# An antibody Fv against phage tail protein E

The Fv covered a patch of strands, loops and helices on phage tail protein E from Pseudomonadota, where several arginines and acidic residues lay among uncharged side chains.

Target sequence: MATPETEKAAEKAATNTTQADDNTNVIELDEPIKRGNTEISSVTLRKPVSGELRGVSLMDLAQMDVLALRKVLPRISNPSLTDAEVGNLDPADLMQCGVAVASFLLTKKMKQNSLEA

Starting Fv: VH: QVQLQQSGPRLVRPSQTLSLTCAISGDSVSTGFVAWSWIRQSPSRGLEWLGRTQVGEERVDDYAVSVKSRITVNPDTSRNQFTLQLNSVTPEDTALYYCARSGGRDIPSADAFAYWGQGTLVTVSS VL: QSALTQPASVSGSPGQSITISCTGTSSDIGESFPFSWYQQHPDKAPKVLLYEDSYRPSGVSSRFSGSKSGNTASLTISGLQAEDQADYHCSSTDSNNGIVFGGGTKLTVL

Predicted structure:
């Protein structure tokens, strides 16, 4: 299931995100989300716990399925994004979020092997 | 245990500013992935969400359209509390005011309020 | 005027099941947005019963269940008990990122 191109995308996205700690990733949005007179220009994603993955297939998240991301991102984002906001994310921003979520699913051993390459 | 303890005046004159405080224990007002809200309740309008603040890399506030021009919700990290300011009050603002927290790992929904203060009945009259 | 419509009151006898409806009145409330349900006894703050339409927090009885079809959410209370006599509120998020509450439903246990 994992292809060399999928591994390259995950590695590139990991180097392009700012990691606040071991269990979070900060995503700088190419297209800020508007809320009234303010903008959300960055979103922090946290590593989900199993309850936050409810109703979603882990395989779908690992493959960055758009519908799966639409369910999970509101649960794990700060500031909290709405379903409508996730549904209207710029495709590049959604991709960055998807890679961050998929990276949270990697075991420590899988992350170590990727970084040593 | 997250606990929210409210304080503030119970009588406010028309045209003045209503100020209420919600002190937080068992959590920090700066906690990410949660939001701190004010909600009021009256017989005529039921429960009415007024606004929230989310503290993180950048603070994000959202306010109900009905009060947007008059409301501010402010976090105070040094005192571990958040406040409501509602300007230019009228008797229509008479209500039981609650503070509340949404989100977090125990109920991971930004739209669900698991923790509520005890409520403060505020009367606006001359 | 609330953007979520609930019946003003419902009643039931002990042991019966009852259902309380909550209907969004705009196209952007209900179908895409999750509903929550709260129980409120007199002189108490609301207590969350359900979130994301049907999920129960730890410690909430399995007698409380929820569903959603289109813009209408439903709270079902099975095996009705005297202590279930309370006000019940639904809530959802509107298209402006605000929280909206229904007008509330008074449940009387006869």
């Amino acid at each position: 299931m994992a292809t060399p191109e999928t591994e390259k995308a995950a590695e590139k996205a990991a180097t392009n995100t700012t990691q606040a700690d071991d269990n979070t990733n900060v995503i700088e949005l190419d297209e800020p989300i508007k809320r009234g007179n303010t903008e959300i220009s960055s979103v922090t994603l946290r590593k989900p716990v199993s309850g936050e993955l409810r109703g979603v297939s882990l395989m779908d998240l690992a493959q960055m399925d758009v519908l799966a991301l639409r369910k999970v991102l509101p649960r794990i984002s700060n500031p909290s994004l709405t379903d409508a906001e996730v549904g209207n994310l710029d495709p590049a921003d959604l991709m960055q979020c998807g890679v961050a979520v998929a990276s949270f699913l990697l075991t420590k051993k899988m992350k170590q092997n990727s970084l040593e390459a | 245990q997250v606990q929210l303890q409210q304080s503030g005046p119970r009588l406010v004159r028309p045209s003045q500013t209503l100020s209420l405080t919600c002190a937080i224990s068992g959590d920090s007002v700066s906690t990410g992935f949660v939001a701190w809200s004010w909600i009021r309740q009256s017989p005529s309008r039921g429960l009415e969400w007024l606004g929230r603040t989310q503290v993180g890399e950048e603070r994000v506030d959202d306010y109900a359209v009905s009060v947007k021009s008059r409301i501010t919700v402010n976090p105070d990290t040094s005192r571990n509390q958040f406040t409501l300011q509602l300007n230019s009050v009228t008797p229509e603002d008479t209500a039981l005011y609650y503070c509340a927290r949404s989100g977090g790992r125990d109920i991971p929904s930004a739209d669900a309020f698991a923790y509520w203060g005890q409520g403060t009945l505020v009367t606006v009259s001359s | 005027q609330s953007a979520l419509t609930q019946p003003a009151s419902v009643s039931g006898s002990p042991g019966q099941s009852i259902t309380i409806s909550c209907t969004g009145t705009s196209s952007d409330i209900g179908e895409s947005f999750p509903f929550s349900w709260y129980q409120q006894h007199p002189d108490k703050a609301p207590k969350v019963l359900l979130y994301e339409d049907s999920y129960r927090p730890s410690g909430v009885s399995s007698r409380f269940s929820g569903s959603k079809s289109g813009n209408t959410a439903s709270l079902t209370i099975s095996g009705l008990q005297a202590e279930d006599q309370a006000d019940y509120h639904c809530s959802s998020t509107d298209s402006n990122n605000g929280i909206v509450f229904g007008g509330g439903t008074k449940l009387t246990v006869l």

Structures and outcomes were all computed, so every statement about binding is a prediction and not a measurement. Numbering is sequential along each chain, and binder residues are marked VH or VL. Each round was compared with the reference, the best design up to that point.

## CDR-H1 and the surface around target N78

Round 1 combined VH F33M with VL Y51M, and the modelled interaction became much weaker. In CDR-H1, VH F33 had rested against target T44, L45, R46, I76, S77 and N78, with a backbone hydrogen bond to N78. Framework residue VL Y51 had lain against target R54. The variant could not be placed reliably; flexible methionines may have been poor substitutes for flat rings.

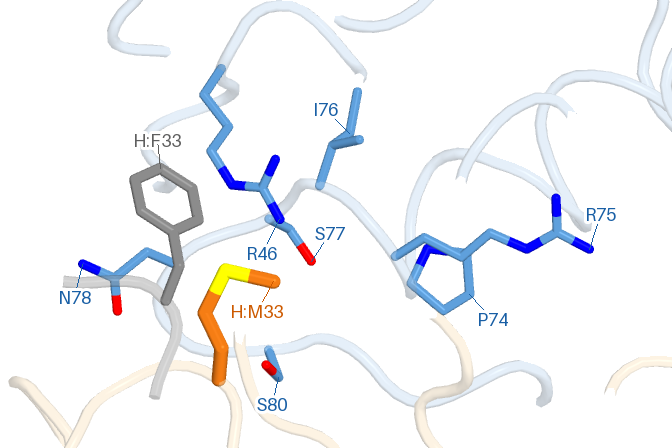
VH F33M near target R46, I76 and N78, with the old side chain gray, the new one orange and target residues blue. Dashes in these pictures mark polar contacts in a single prediction; the text follows the consensus of the predictions, so the two can differ.

In round 2, VH F33K and VL N97T had a strongly negative predicted effect. VL N97, in CDR-L3, had touched target R35 and hydrogen-bonded to target T82 and E85. No dependable pose emerged, though lysine would presumably have brought an unwelcome positive charge near target R46.

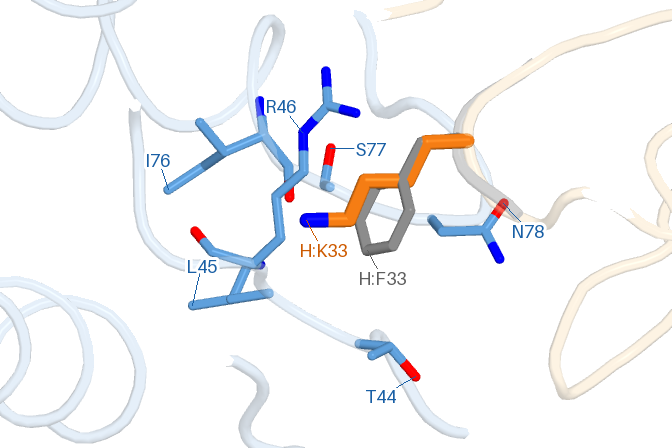
VH F33K overlaid on the reference pose, beside target T44, R46 and N78.

VH F33P and VH P108N, in round 3, greatly weakened the modelled interaction. The pair removed the aromatic ring and a CDR-H3 proline that had leaned on target E52. New contacts were uncertain, but adding or removing proline could have reshaped either loop.

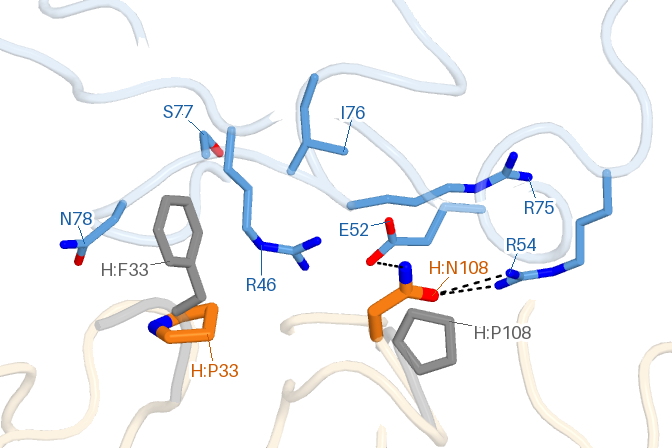
VH F33P and P108N with target R46, E52, R54 and N78.

Round 4 paired VH F33Q with VH E58T, and the predicted effect was sharply negative. VH E58 in CDR-H2 had only grazed target E39 and S41. Exchanging the well-packed ring for a polar amide was therefore the likelier cause, although there was no trustworthy pose to check.

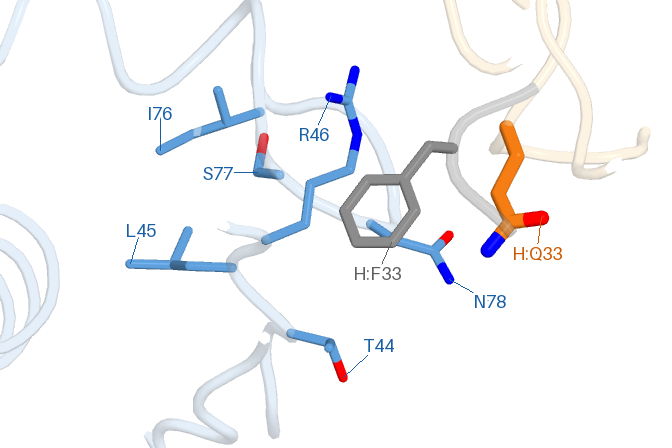
VH F33Q among target T44, L45, I76 and N78.

## The heavy-chain loops and CDR-L3

With VH G32N and VH R105K in round 5, the modelled interaction was far weaker. VH G32 had just brushed target N78. VH R105, in CDR-H3, had formed a salt bridge with target E52, hydrogen-bonded to the target K47 backbone, and packed against target V49 and the like-charged R46. The variant's placement was unresolved. Lysine retained the charge but perhaps not arginine's bonding geometry, and losing glycine may have strained CDR-H1.

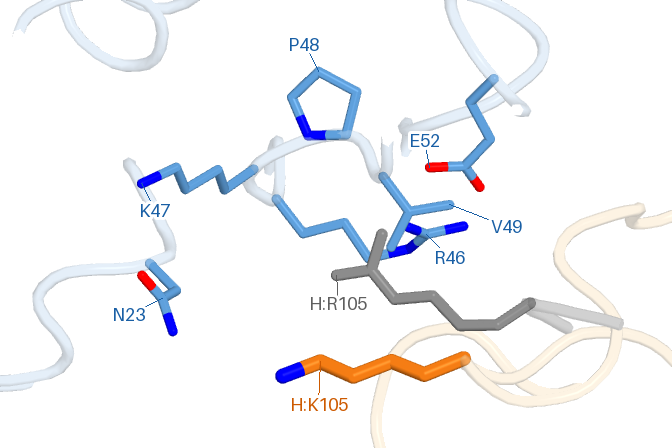
VH R105K beside target R46, K47, V49 and E52.

Round 6 introduced VH Q54L and VL N97Q, with a large negative predicted effect. In CDR-H2, VH Q54 had sat against target P79 and hydrogen-bonded to the target S80 backbone. Leucine's side chain cannot make that bond, and the longer VL amide may have fitted poorly, but the model offered no firm arrangement.

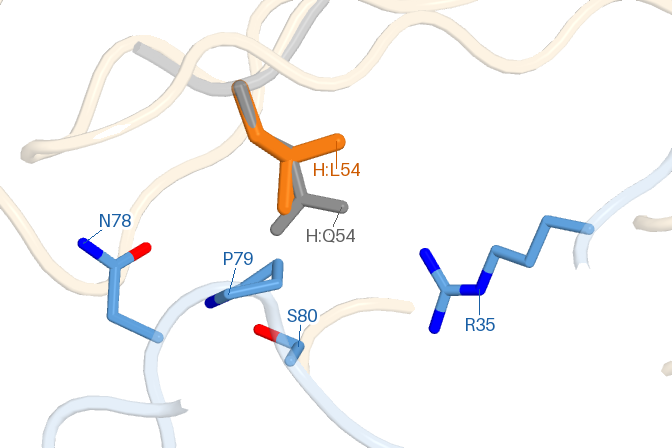
VH Q54L superimposed on the reference pose, near target P79 and S80.

Round 7 tried VH Q54K and VL N97H, which left the modelled interaction much weaker. The same amides were lost, and their replacements' contacts could not be established. Lysine may also have been repelled by target R35.

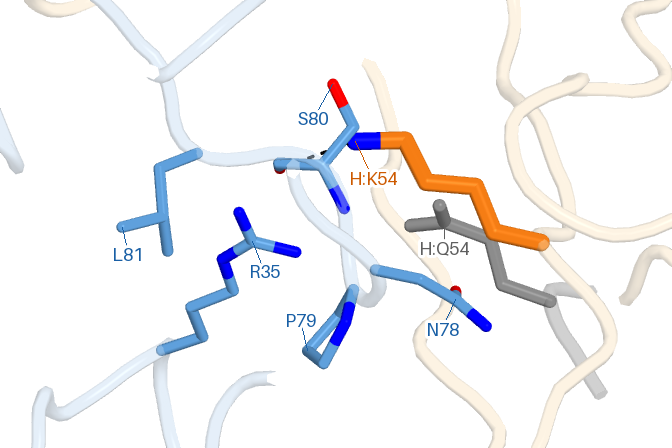
VH Q54K with target R35, P79 and S80.

For VH F33L with VH R105I, in round 8, the predicted effect was heavily negative. No convincing complex formed. Leucine kept hydrophobicity without the ring's broad face, while isoleucine could not pair with target E52; either loss might have sufficed.

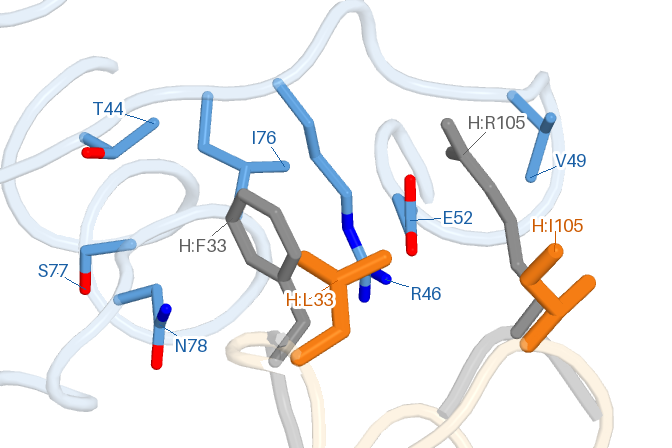
VH F33L and R105I laid over the reference pose, with target R46, E52 and I76.

Round 9, VH R105E plus VL N97S, weakened the modelled interaction severely. The pose was unreliable, but an acid in place of arginine would be expected to repel target E52. Serine may also have been too short to reach target T82 and E85.

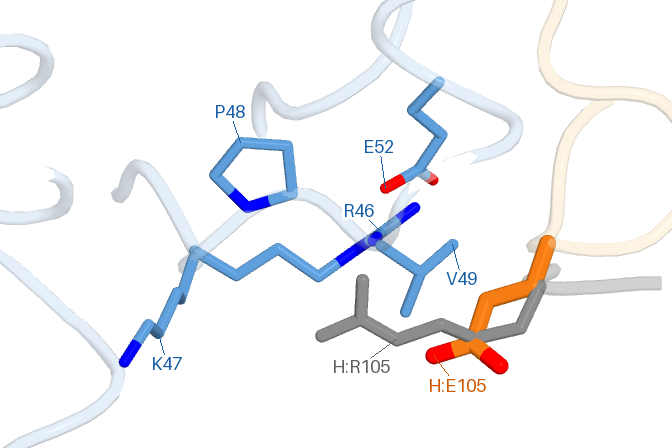
VH R105E near target K47, V49 and E52.

## The region around target R54 and R35

In round 10, the predicted effect of VH F33V and VL Y55Q was strongly negative. VL Y55 in CDR-L2 had rested on target R54, so both edits removed aromatic packing. Smaller side chains probably covered less surface, though their positions remained uncertain.

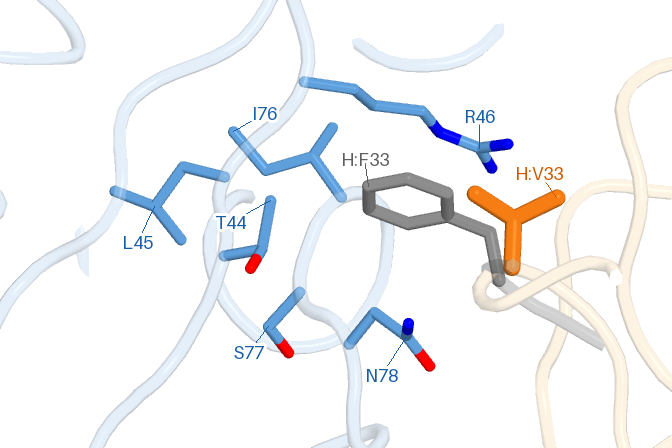
VH F33V overlaid on the reference pose, among target L45, I76 and N78.

Round 11 brought VH R52E and VL Y55W, and the modelled interaction grew far weaker. VH R52 in CDR-H2 had been near the like-charged target R35, so reversing its charge looked favorable, while tryptophan kept a ring available for target R54. With no credible pose, the contacts did not explain the result.

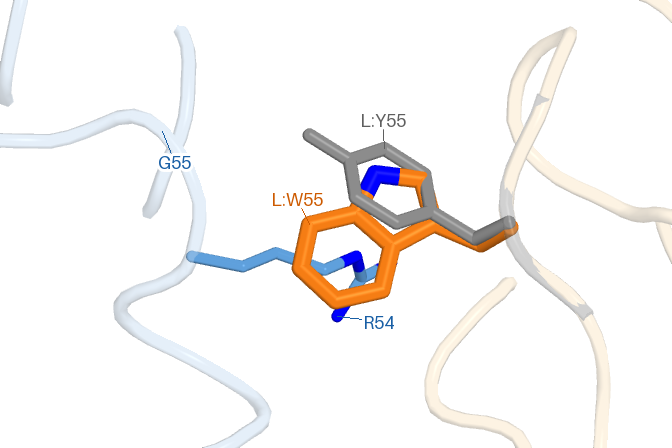
VL Y55W placed on the reference pose, beside target R54 and G55.

Round 12 combined VH P108S and VH D111R, and the modelled interaction became much stronger. Within CDR-H3, serine kept proline's packing against target E52, added a hydrogen bond to it, and made a backbone hydrogen bond to target R54. VH D111 had lacked a steady partner, whereas arginine bonded to the side chain and backbone of target S80 despite nearby target R35. VH R105 gained packing against target E52, and VL N97 lost its bond to target T82. The new polar contacts plausibly explained the gain, but neither edit was isolated. Both were carried into the new reference.

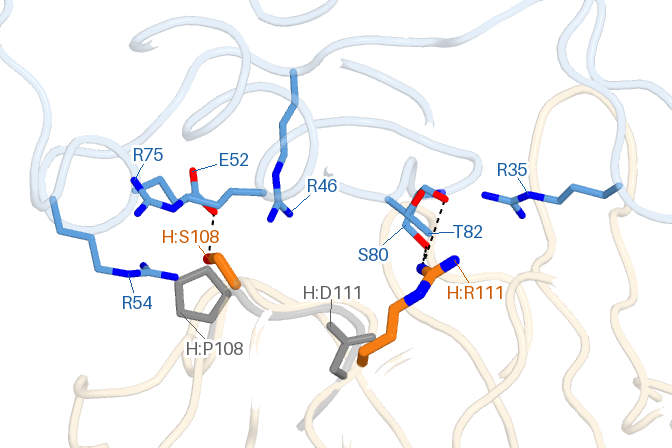
VH P108S and D111R with target R35, E52, R54 and S80.

## CDR-H2 and neighboring loops

VH Q54E and VL N97A followed in round 13, with a sharply negative predicted effect. In this reference, VH Q54 touched target P79 and bonded to both the backbone and side chain of target S80, while VL N97 only packed against target R35. The variant had no settled pose. Glutamate lacks glutamine's hydrogen-bond donor, which may have mattered here.

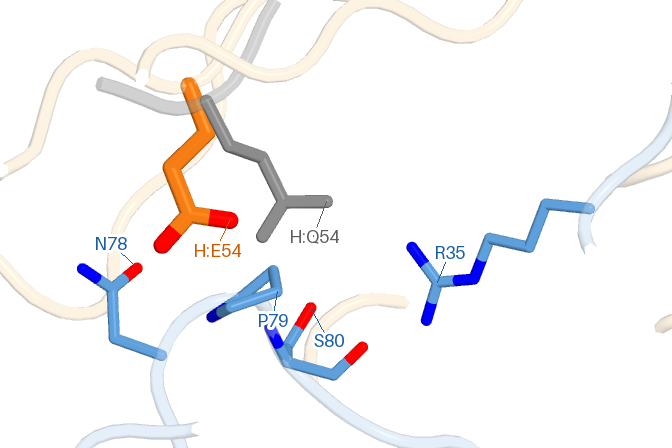
VH Q54E superimposed on the reference pose, near target N78, P79 and S80.

Round 14 tested VH V60F with VH R105E; the modelled interaction was much weaker. In CDR-H2, phenylalanine kept valine's contact with target P79 and also reached target I40. Glutamate, however, merely skimmed target V49, losing arginine's packing, salt bridge and backbone bond. VH S108 gained a hydrogen bond to target R54 and lost one to target E52. The CDR-H3 losses probably outweighed any added packing.

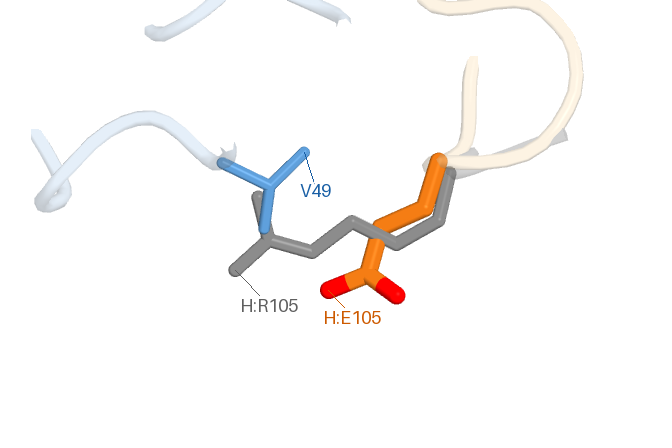
VH R105E beside target V49, with the old binder laid onto the new pose.

## CDR-L1 and the region around target T82

In round 15, VL S32D and VL N97A had a positive predicted effect. The CDR-L1 serine had scarcely reached target R70 and D83, whereas aspartate formed a salt bridge with R70. Alanine preserved the packing against target R35. The salt bridge was the likely source of the gain, though it was not tested alone, and the tolerance of alanine pointed to VH Q54E as the problem in round 13. Both VL edits joined the reference.

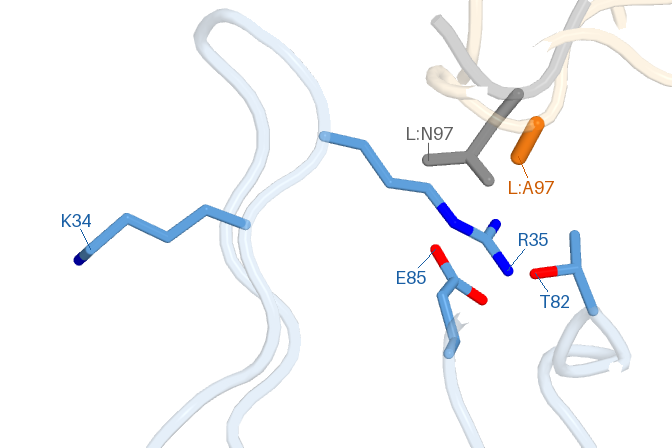
VL N97A near target R35, T82 and E85.

Round 16 made VH V55I and VH R111K, leaving the modelled interaction essentially unchanged. Isoleucine retained valine's backbone hydrogen bond from CDR-H2 to target N78, which needed no particular side chain. VH R111 by now only brushed target L81 and T82, and lysine likewise grazed T82. The reference stayed.

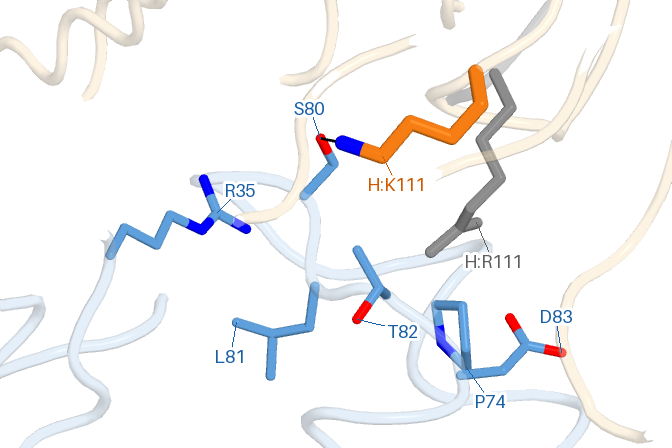
VH R111K among target S80, L81, T82 and D83.

For round 17, VH R111K with VL F33L, the predicted effect was about neutral. Lysine replaced arginine's glancing contacts with a salt bridge to target D83. Meanwhile, the CDR-L1 leucine lost phenylalanine's packing against target A84, and VH Q54 lost a hydrogen bond to target N78. These changes may have cancelled out, and neither edit was kept.

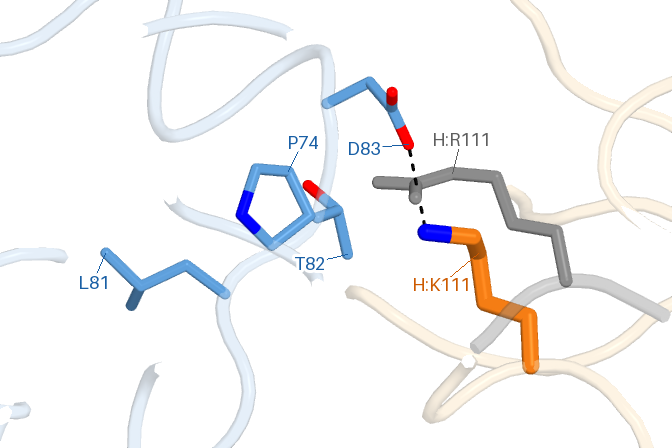
VH R111K beside target P74, T82 and D83.

## The whole interface

The best design was the round 15 variant, carrying VH P108S, VH D111R, VL S32D and VL N97A. Its modelled interaction was far stronger than the start's, and its interface was predicted with confidence.

Final Fv: VH: QVQLQQSGPRLVRPSQTLSLTCAISGDSVSTGFVAWSWIRQSPSRGLEWLGRTQVGEERVDDYAVSVKSRITVNPDTSRNQFTLQLNSVTPEDTALYYCARSGGRDISSARAFAYWGQGTLVTVSS VL: QSALTQPASVSGSPGQSITISCTGTSSDIGEDFPFSWYQQHPDKAPKVLLYEDSYRPSGVSSRFSGSKSGNTASLTISGLQAEDQADYHCSSTDSNAGIVFGGGTKLTVL

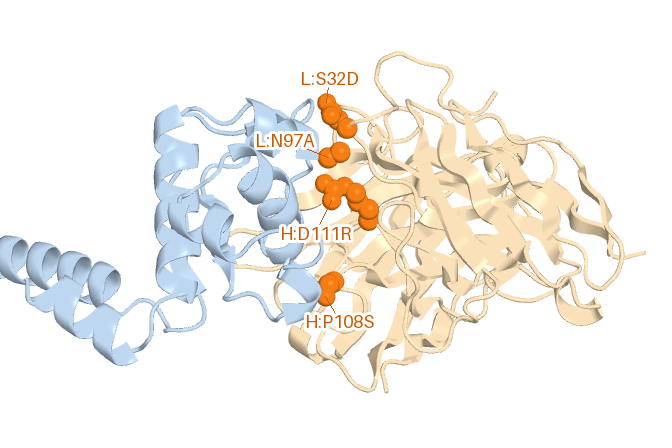
The final complex, with the target pale blue, the binder pale orange and side chains that differ from the start as orange spheres.

The predictions favored phenylalanine at VH 33 against target T44–R46 and I76–N78, glutamine at VH 54 to bond with target N78 and S80, and arginine at VH 105 to engage target E52 and the K47 backbone. Every variant replacing one of these fared much worse, although each carried a second edit.

Around that core, they favored acids facing the target's arginines: VH D62 with R35, VL D32 with R70, and VL E52 with R54 and R75. Tyrosines at VL 51 and 55 covered target R54. Serine at VH 108 was favored together with a basic residue at VH 111, where arginine and lysine appeared comparable, and alanine sufficed at VL 97.

The predictions argued against trading the VH F33 ring for aliphatic or polar side chains, removing the VH Q54 amide, or reversing the VH R105 charge. Apparent charge complementarity alone, as in the variant with VH R52E, was an unreliable guide.